Interface edits in a minibinder against a Rhodobacterales RNA 2',3'-cyclic phosphodiesterase

The starting design is a 74-residue minibinder that lays two helices, joined by an acidic loop, against RNA 2',3'-cyclic phosphodiesterase from Rhodobacterales. All structures and outcomes here are computed from models of the interface, not measured.

Target sequence: MRAFVGLPLPDDLTDRLEALAAPLRFGRAVPAENMHVTLAFLDDQPEELLAELHEELASLCLPAPEIAVAGLDVFGGNKPRLLFASVRQDDALTALRNKVRQAARAVGIDLPHERFRPHISLRRFHRLRAGEQQELDHLIAAQGAFAWPAFQPPECAMIGSTLTPEGAQYDTLATYPLG

Starting design: QKEEKKAMRKLMEAAFQEEFDELEKEFWAIERAFFNDDDDDDDEEFQKEYDEFMEQFDEAQKRYREFEKMLKKQ

Modelled complex:
Amino acid sequence: MRAFVGLPLPDDLTDRLEALAAPLRFGRAVPAENMHVTLAFLDDQPEELLAELHEELASLCLPAPEIAVAGLDVFGGNKPRLLFASVRQDDALTALRNKVRQAARAVGIDLPHERFRPHISLRRFHRLRAGEQQELDHLIAAQGAFAWPAFQPPECAMIGSTLTPEGAQYDTLATYPLG
Amino acid sequence: QKEEKKAMRKLMEAAFQEEFDELEKEFWAIERAFFNDDDDDDDEEFQKEYDEFMEQFDEAQKRYREFEKMLKKQ
Repeated sequence: MRAFVGLPLPDDLTDRLEALAAPLRFGRAVPAENMHVTLAFLDDQPEELLAELHEELASLCLPAPEIAVAGLDVFGGNKPRLLFASVRQDDALTALRNKVRQAARAVGIDLPHERFRPHISLRRFHRLRAGEQQELDHLIAAQGAFAWPAFQPPECAMIGSTLTPEGAQYDTLATYPLG
Repeated sequence: QKEEKKAMRKLMEAAFQEEFDELEKEFWAIERAFFNDDDDDDDEEFQKEYDEFMEQFDEAQKRYREFEKMLKKQ
């Protein structure tokens, strides 16, 4: 089963982010209900190992981070691949992510070293035509300074993922209170 | 017969899901790579893997859409 641990987001934030990206008539939109901040990719794991991780996470005191969305940006340089909202680095967010990854390693899940760049994916692109590139550049110029008031998410979640012809489907497997 | 058409539809849908299950392995590898970039610009290996994945995914979606159209036409 493919899974990750992430921070679900408030509906008003995800609706706003979806609306910001909606003028783009190209690429693959991330549905508002799928928007999140990833803390750990678990990859394909046996369900019994995910159950062990669940027990480990449920036993921990997990810090409540402050999430501040500050700006929209594009990954991929001159071949845009991902439109995302940037999330400000925060000591409690880093501590939460580290605790989640340590719990995964403690039950035997192999997690390679990864930089932590917190973000919210909004839209994925394959190949943009010149007019589409200009539309994306215009969106970033108009909305790139987008900001959202800081908030504390009440929980993180273990989420199962299945890729379908319609896109990724996410199922919440468990939730863990923060703070 | 309706039962034979229903059984064939289930087989074809299972075959498509198996194809998307294989694509999902590559999708997760790509999603992880976004976290590992020190710089945003010149990982030619990542860009090649991304293009190859997106081409395979686009082609699989096209075949699935054509399959759906065939089912509606009967």

On binder helix 1, Glu24 and Trp28 rest on target strands near Arg2 and Ser161, while Phe35 meets target Phe41. Helix 2 runs past target Arg81, Arg127 and Arg28. Each trial modifies the best design so far, called the parent.

1. F27D/Y50D/D58Q replaces Phe27, which lies against target Arg124; Tyr50, which hydrogen-bonds to the target backbone at Arg81 and Phe125; and Asp58, which engages target Arg28 and His126. Predicted affinity is severely compromised. No reliable pose emerges, so the loss cannot be traced to one edit.

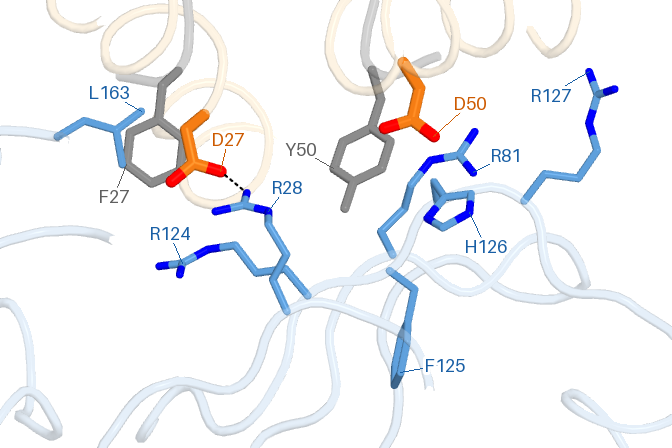
Y50D and F27D near target Arg81, Arg124 and Phe125, with old side chains gray, new ones orange and target residues blue. Each close-up shows one of several predicted models, with close polar atoms joined by dashes; the text goes by what most predictions agree on, which may be fewer bonds.

2. F20M/E31W/D51N alters Phe20, which covers target Leu163 to Pro165, and two acids paired with target Arg124 and Arg81. The variant will presumably bind far more weakly than the parent. Its placement is uncertain, but removing two salt bridges from this basic surface may be costly.

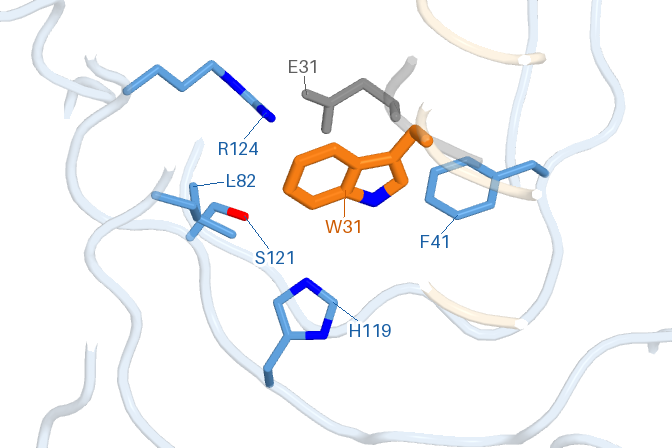
E31W among target Phe41, His119, Ser121 and Arg124.

3. E31D/E55D shortens Glu31, paired with target Arg124, and Glu55, which meets target His126 and Arg127. With these edits, the parent is expected to be outperformed, and both are carried forward. The salt bridges survive, Asp31 adds contact with target Phe41 and a hydrogen bond to Ser121, and Asp55 hydrogen-bonds to target His126. Shorter acids may fit more snugly while preserving charge.

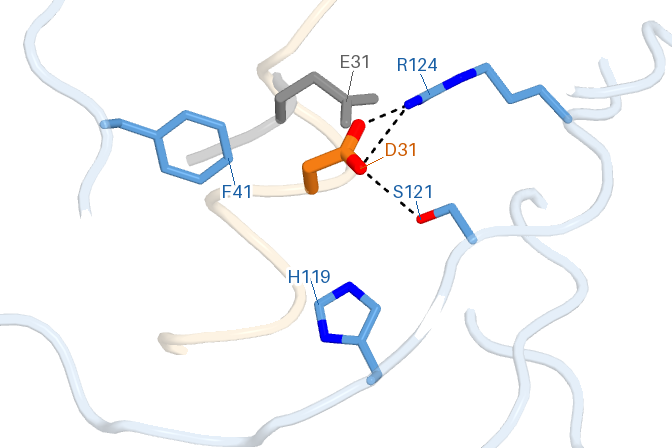
E31D beside target Phe41, Ser121 and Arg124.

4. W28E/F34Y changes two helix 1 aromatics: Trp28, now against target Arg124 and Tyr170, and Phe34, among target Phe75, Phe84, Arg117 and His119. The mutant is predicted to bind far less avidly than the parent. It cannot be placed with confidence, leaving the cause unresolved.

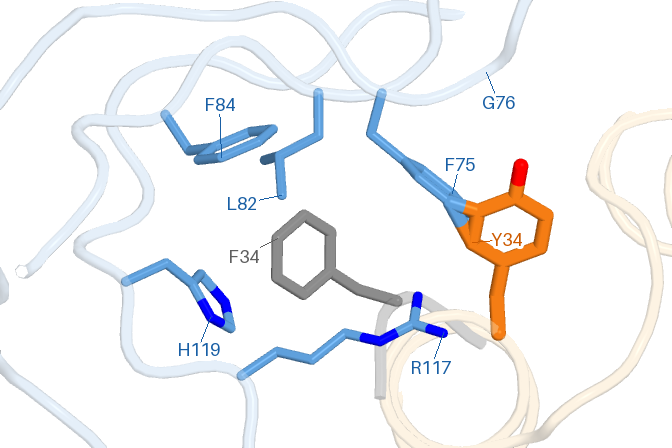
F34Y among target Phe75, Phe84, Arg117 and His119.

5. W28E/D39G/Y50H replaces the same tryptophan, loop residue Asp39, which has no lasting target contact, and Tyr50, which leans on target Arg81. The modelled complex is likely looser than the parent's. His50 hydrogen-bonds to the backbone of target Phe125. Glu28 pairs with target Arg2 but approaches target Asp43, so repulsion and the missing ring may outweigh the new bridge.

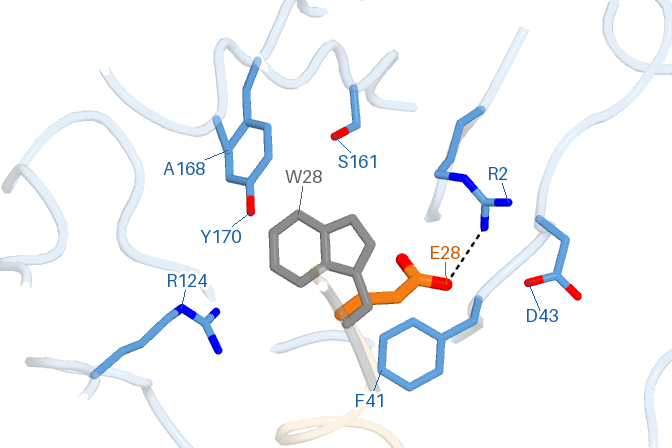
W28E near target Arg2, Phe41 and Asp43.

6. W28E/M54E combines the tryptophan edit with replacement of Met54, which touches target His126 from helix 2. Computed affinity is compromised. Glu54 bridges to target Arg28, and Glu28 again sits by target Arg2 and Asp43. Extra salt bridges apparently fail to make up for the nonpolar side chains they replace.

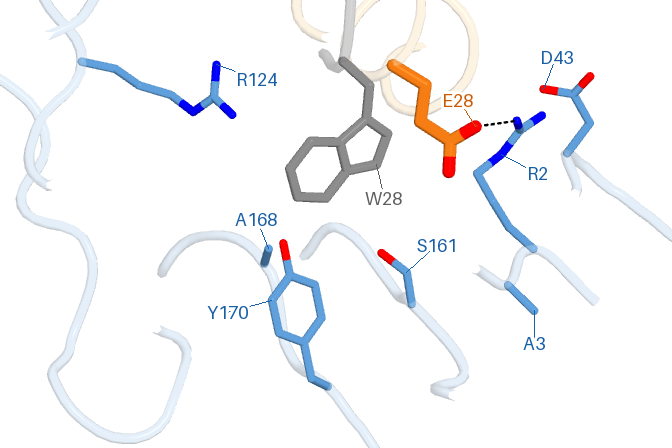
W28E with target Arg2, Asp43, Arg124 and Tyr170.

7. F34Y/D40E adds a hydroxyl to Phe34, in the target's aromatic patch around Phe75, and lengthens loop residue Asp40, which has no steady partner. The variant is predicted to bind more strongly and becomes the parent. Tyr34 keeps the ring contacts and adds a hydrogen bond to target Arg117, while Glu40 stays free. That bond is a plausible, though not isolated, cause, and W28E now looks the likelier liability in trial 4.

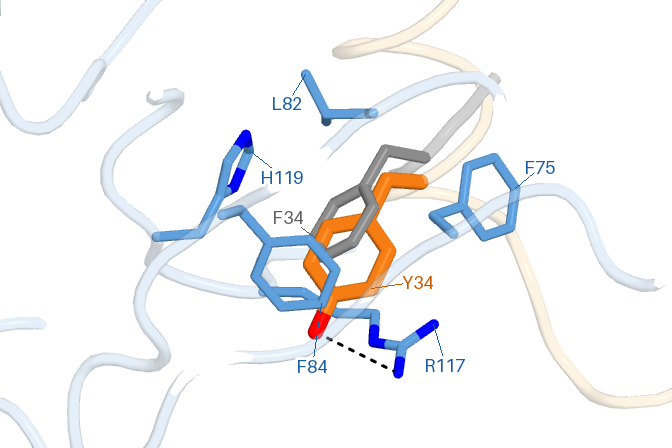
F34Y against target Phe75, Phe84, Arg117 and His119.

8. F27L/Y50H trims Phe27, which touches target Arg124, Leu163 and Ala168, and Tyr50, which rests on target Arg81. If these edits are made, the parent is expected to be surpassed, so both are kept. Leu27 and His50 retain the arginine contacts, and binder Trp28 gains packing against target Arg2 and Asp43. A smaller neighbour may let the tryptophan settle, although either edit could be responsible.

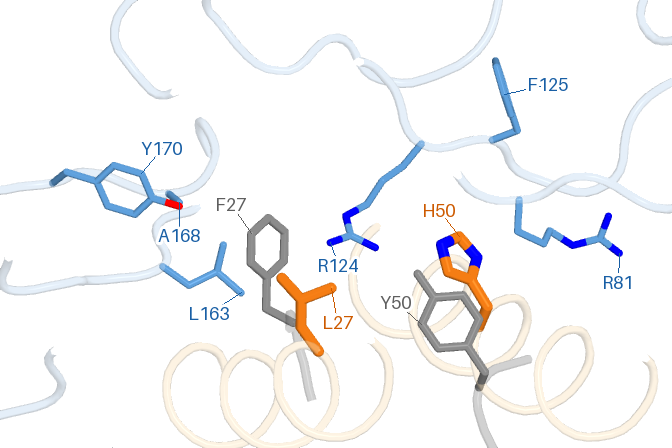
F27L and Y50H near target Arg81, Arg124 and Leu163.

9. N36S/H50Q/D51Q changes Asn36, which contacts target Glu114 and Arg115; His50, against target Arg81; and Asp51, which bridges target Arg81 and Arg127. In the model, the mutant should bind less avidly than the parent. Ser36 only grazes the target, Gln50 keeps its packing, and Gln51 makes just a hydrogen bond to the backbone of target Arg127. Binder Asp55 also loses its bridge, suggesting that weakened charge pairing along helix 2 contributes.

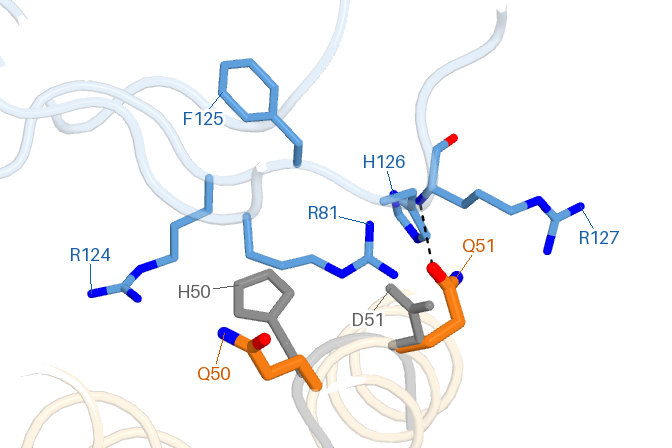
D51Q and H50Q beside target Arg81, Phe125 and Arg127.

10. L11E/W28E puts acids at Leu11, which lacks stable target contact, and Trp28, now seated on target Arg2, Ala3, Phe4, Phe41, Asp43 and Ser161. The complex is predicted to be much looser than the parent's. No dependable pose is found; losing the broad ring contact probably hurts, and Glu11 might disturb the binder's own fold.

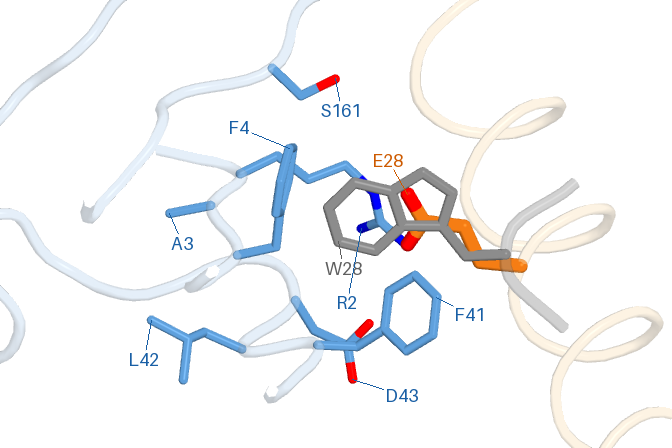
W28E, laid onto the parent's pose, with target Arg2, Phe4, Phe41 and Asp43.

11. L27R/D55P replaces Leu27, against target Arg124, and Asp55, which holds target His126 and Arg127. Predicted affinity falls sharply. Without a trustworthy pose, general chemistry offers two possibilities: arginine may repel target Arg124, and proline may distort helix 2.

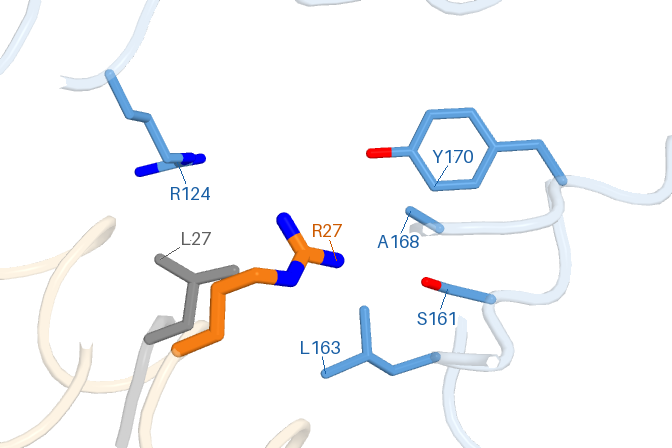
L27R near target Arg124, Leu163 and Tyr170.

12. W28Q/Q47Y/D58Q alters Trp28 on the target strands; Gln47, which hydrogen-bonds to the target backbone at Gly76 and Lys79; and Asp58, paired with target Arg28. The variant is expected to bind more weakly than the parent. Gln28 hydrogen-bonds to target Arg2 and Asp43, Tyr47 keeps the bond to target Gly76, and Gln58 disengages. The new polar contacts seem insufficient to replace a large ring and a salt bridge.

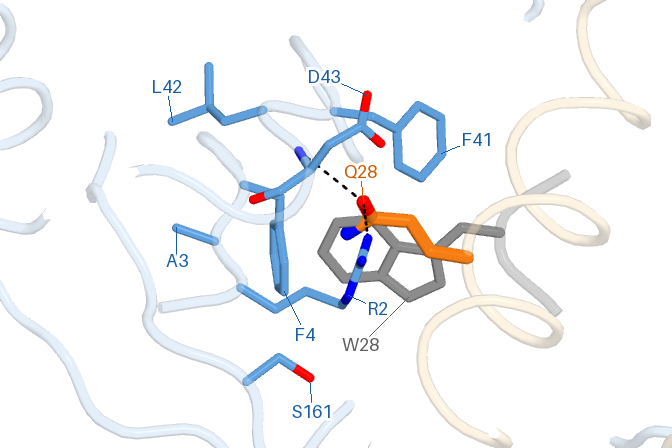
W28Q among target Arg2, Phe41 and Asp43.

13. F35N/N36S/D37G remodels the end of helix 1, where Phe35 touches target Phe41 and His119, Asn36 meets target Glu114 and Arg115, and Asp37 skims target Arg115 and Arg117. With these edits, the parent is predicted to be outperformed, and all three are carried forward. The backbones of Asn35 and Ser36 hydrogen-bond to target Arg117 and Arg115, respectively, and binder Asp39 gains a bridge to target Arg117. Smaller residues and a flexible glycine may together let the acidic loop approach these arginines.

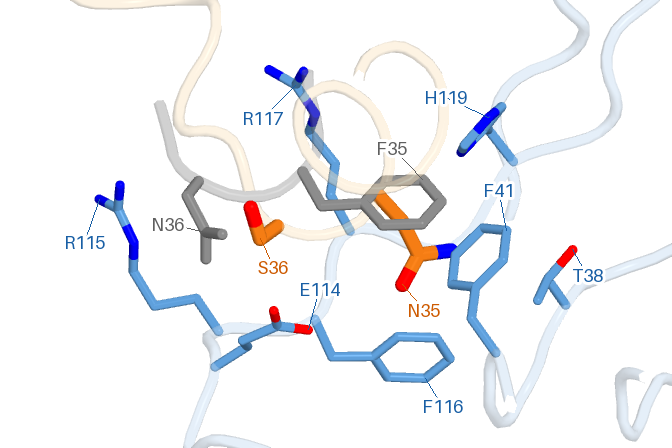
F35N and N36S beside target Phe41, Glu114, Arg115 and Arg117.

14. W28Y/E40D swaps the Trp28 ring on the target strands and shortens Glu40, now paired with target Arg117. The mutant is expected to bind less avidly than the parent. Tyr28 hydrogen-bonds to the target backbone but no longer reaches target Phe4 or Ser161, and Asp40 loses the bridge. Reduced reach at either position could explain the result.

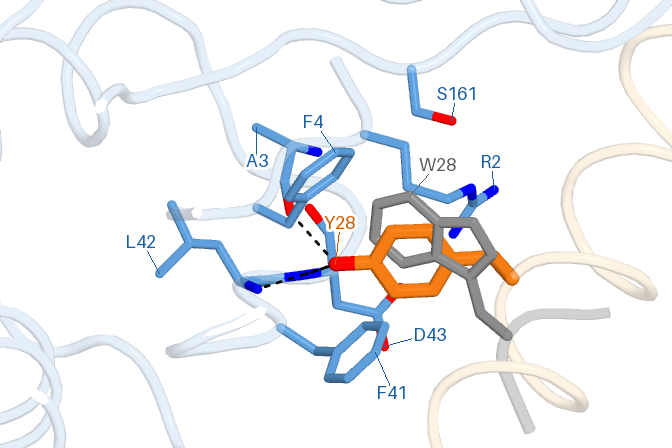
W28Y among target Ala3, Phe4, Phe41, Leu42 and Asp43.

15. E24G/Q47L/M54E changes Glu24, hydrogen-bonded to target Ser161 and Leu163; Gln47, against target Lys79 and Arg81; and Met54, against target Arg28, Arg124 and His126. The modelled complex is likely looser than the parent's. Gly24 hardly reaches the target, Leu47 keeps only target Lys79, and Glu54 bridges to target Arg28. Lost contacts and glycine's tendency to loosen helices may outweigh that bridge.

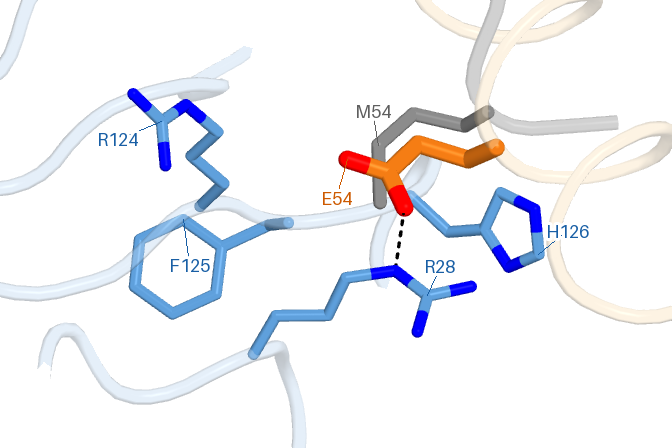
M54E near target Arg28, Arg124 and His126.

16. E24K/N35S reverses the charge of Glu24, beside target Arg2 and Ser161, and shrinks Asn35, which contacts target Phe41 and Arg117. The variant is predicted to bind far more weakly than the parent. Both new residues keep the old contacts, which therefore do not explain the drop. Lys24 may repel target Arg2, and binder Tyr34, Ser36 and Asp38 lose links to target Arg117 or Arg115.

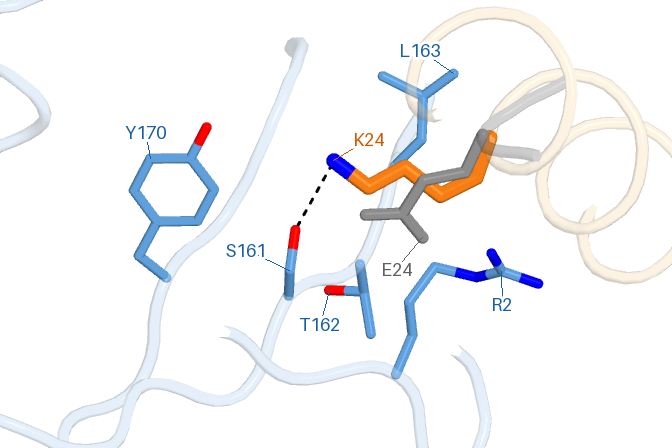
E24K beside target Arg2, Ser161 and Leu163.

The best design comes from trial 13. It carries F27L/E31D/F34Y/F35N/N36S/D37G/D40E/Y50H/E55D, has a confidently modelled interface, and is predicted to bind far better than the starting design.

Final design: QKEEKKAMRKLMEAAFQEEFDELEKELWAIDRAYNSGDDEDDDEEFQKEHDEFMDQFDEAQKRYREFEKMLKKQ

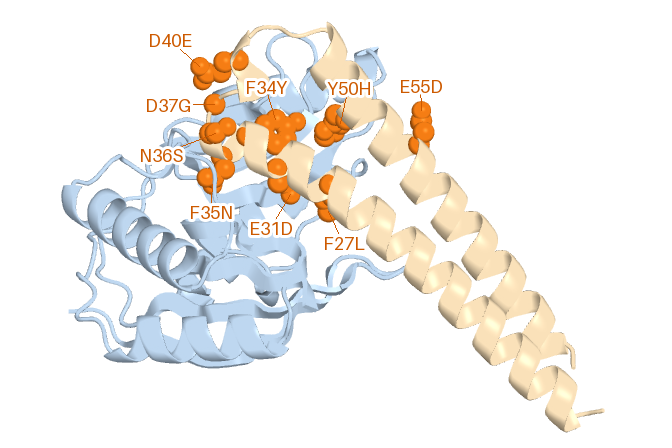
The final complex, with the target pale blue, the binder pale orange and side chains that differ from the start as orange spheres.

The predictions favor a binder that covers the target's exposed strands and supplies acids to its arginines, although the edits come in groups and individual preferences remain inferences. On helix 1, they favor Glu24 beside target Ser161, a broad Trp28 over target Phe4 and Phe41, compact Leu27 and Asp31 at target Arg124, and Tyr34 against target Phe75. Small residues at binder positions 35 to 37, followed by loop acids, suit target Arg115 and Arg117. On helix 2, His50 and aspartates at 51, 55 and 58 complement target Arg81, Arg127 and Arg28. The predictions disfavor variants that replace Trp28 or Glu24, put a charge at 27 or 54, neutralize those helix 2 aspartates, or introduce proline into that helix.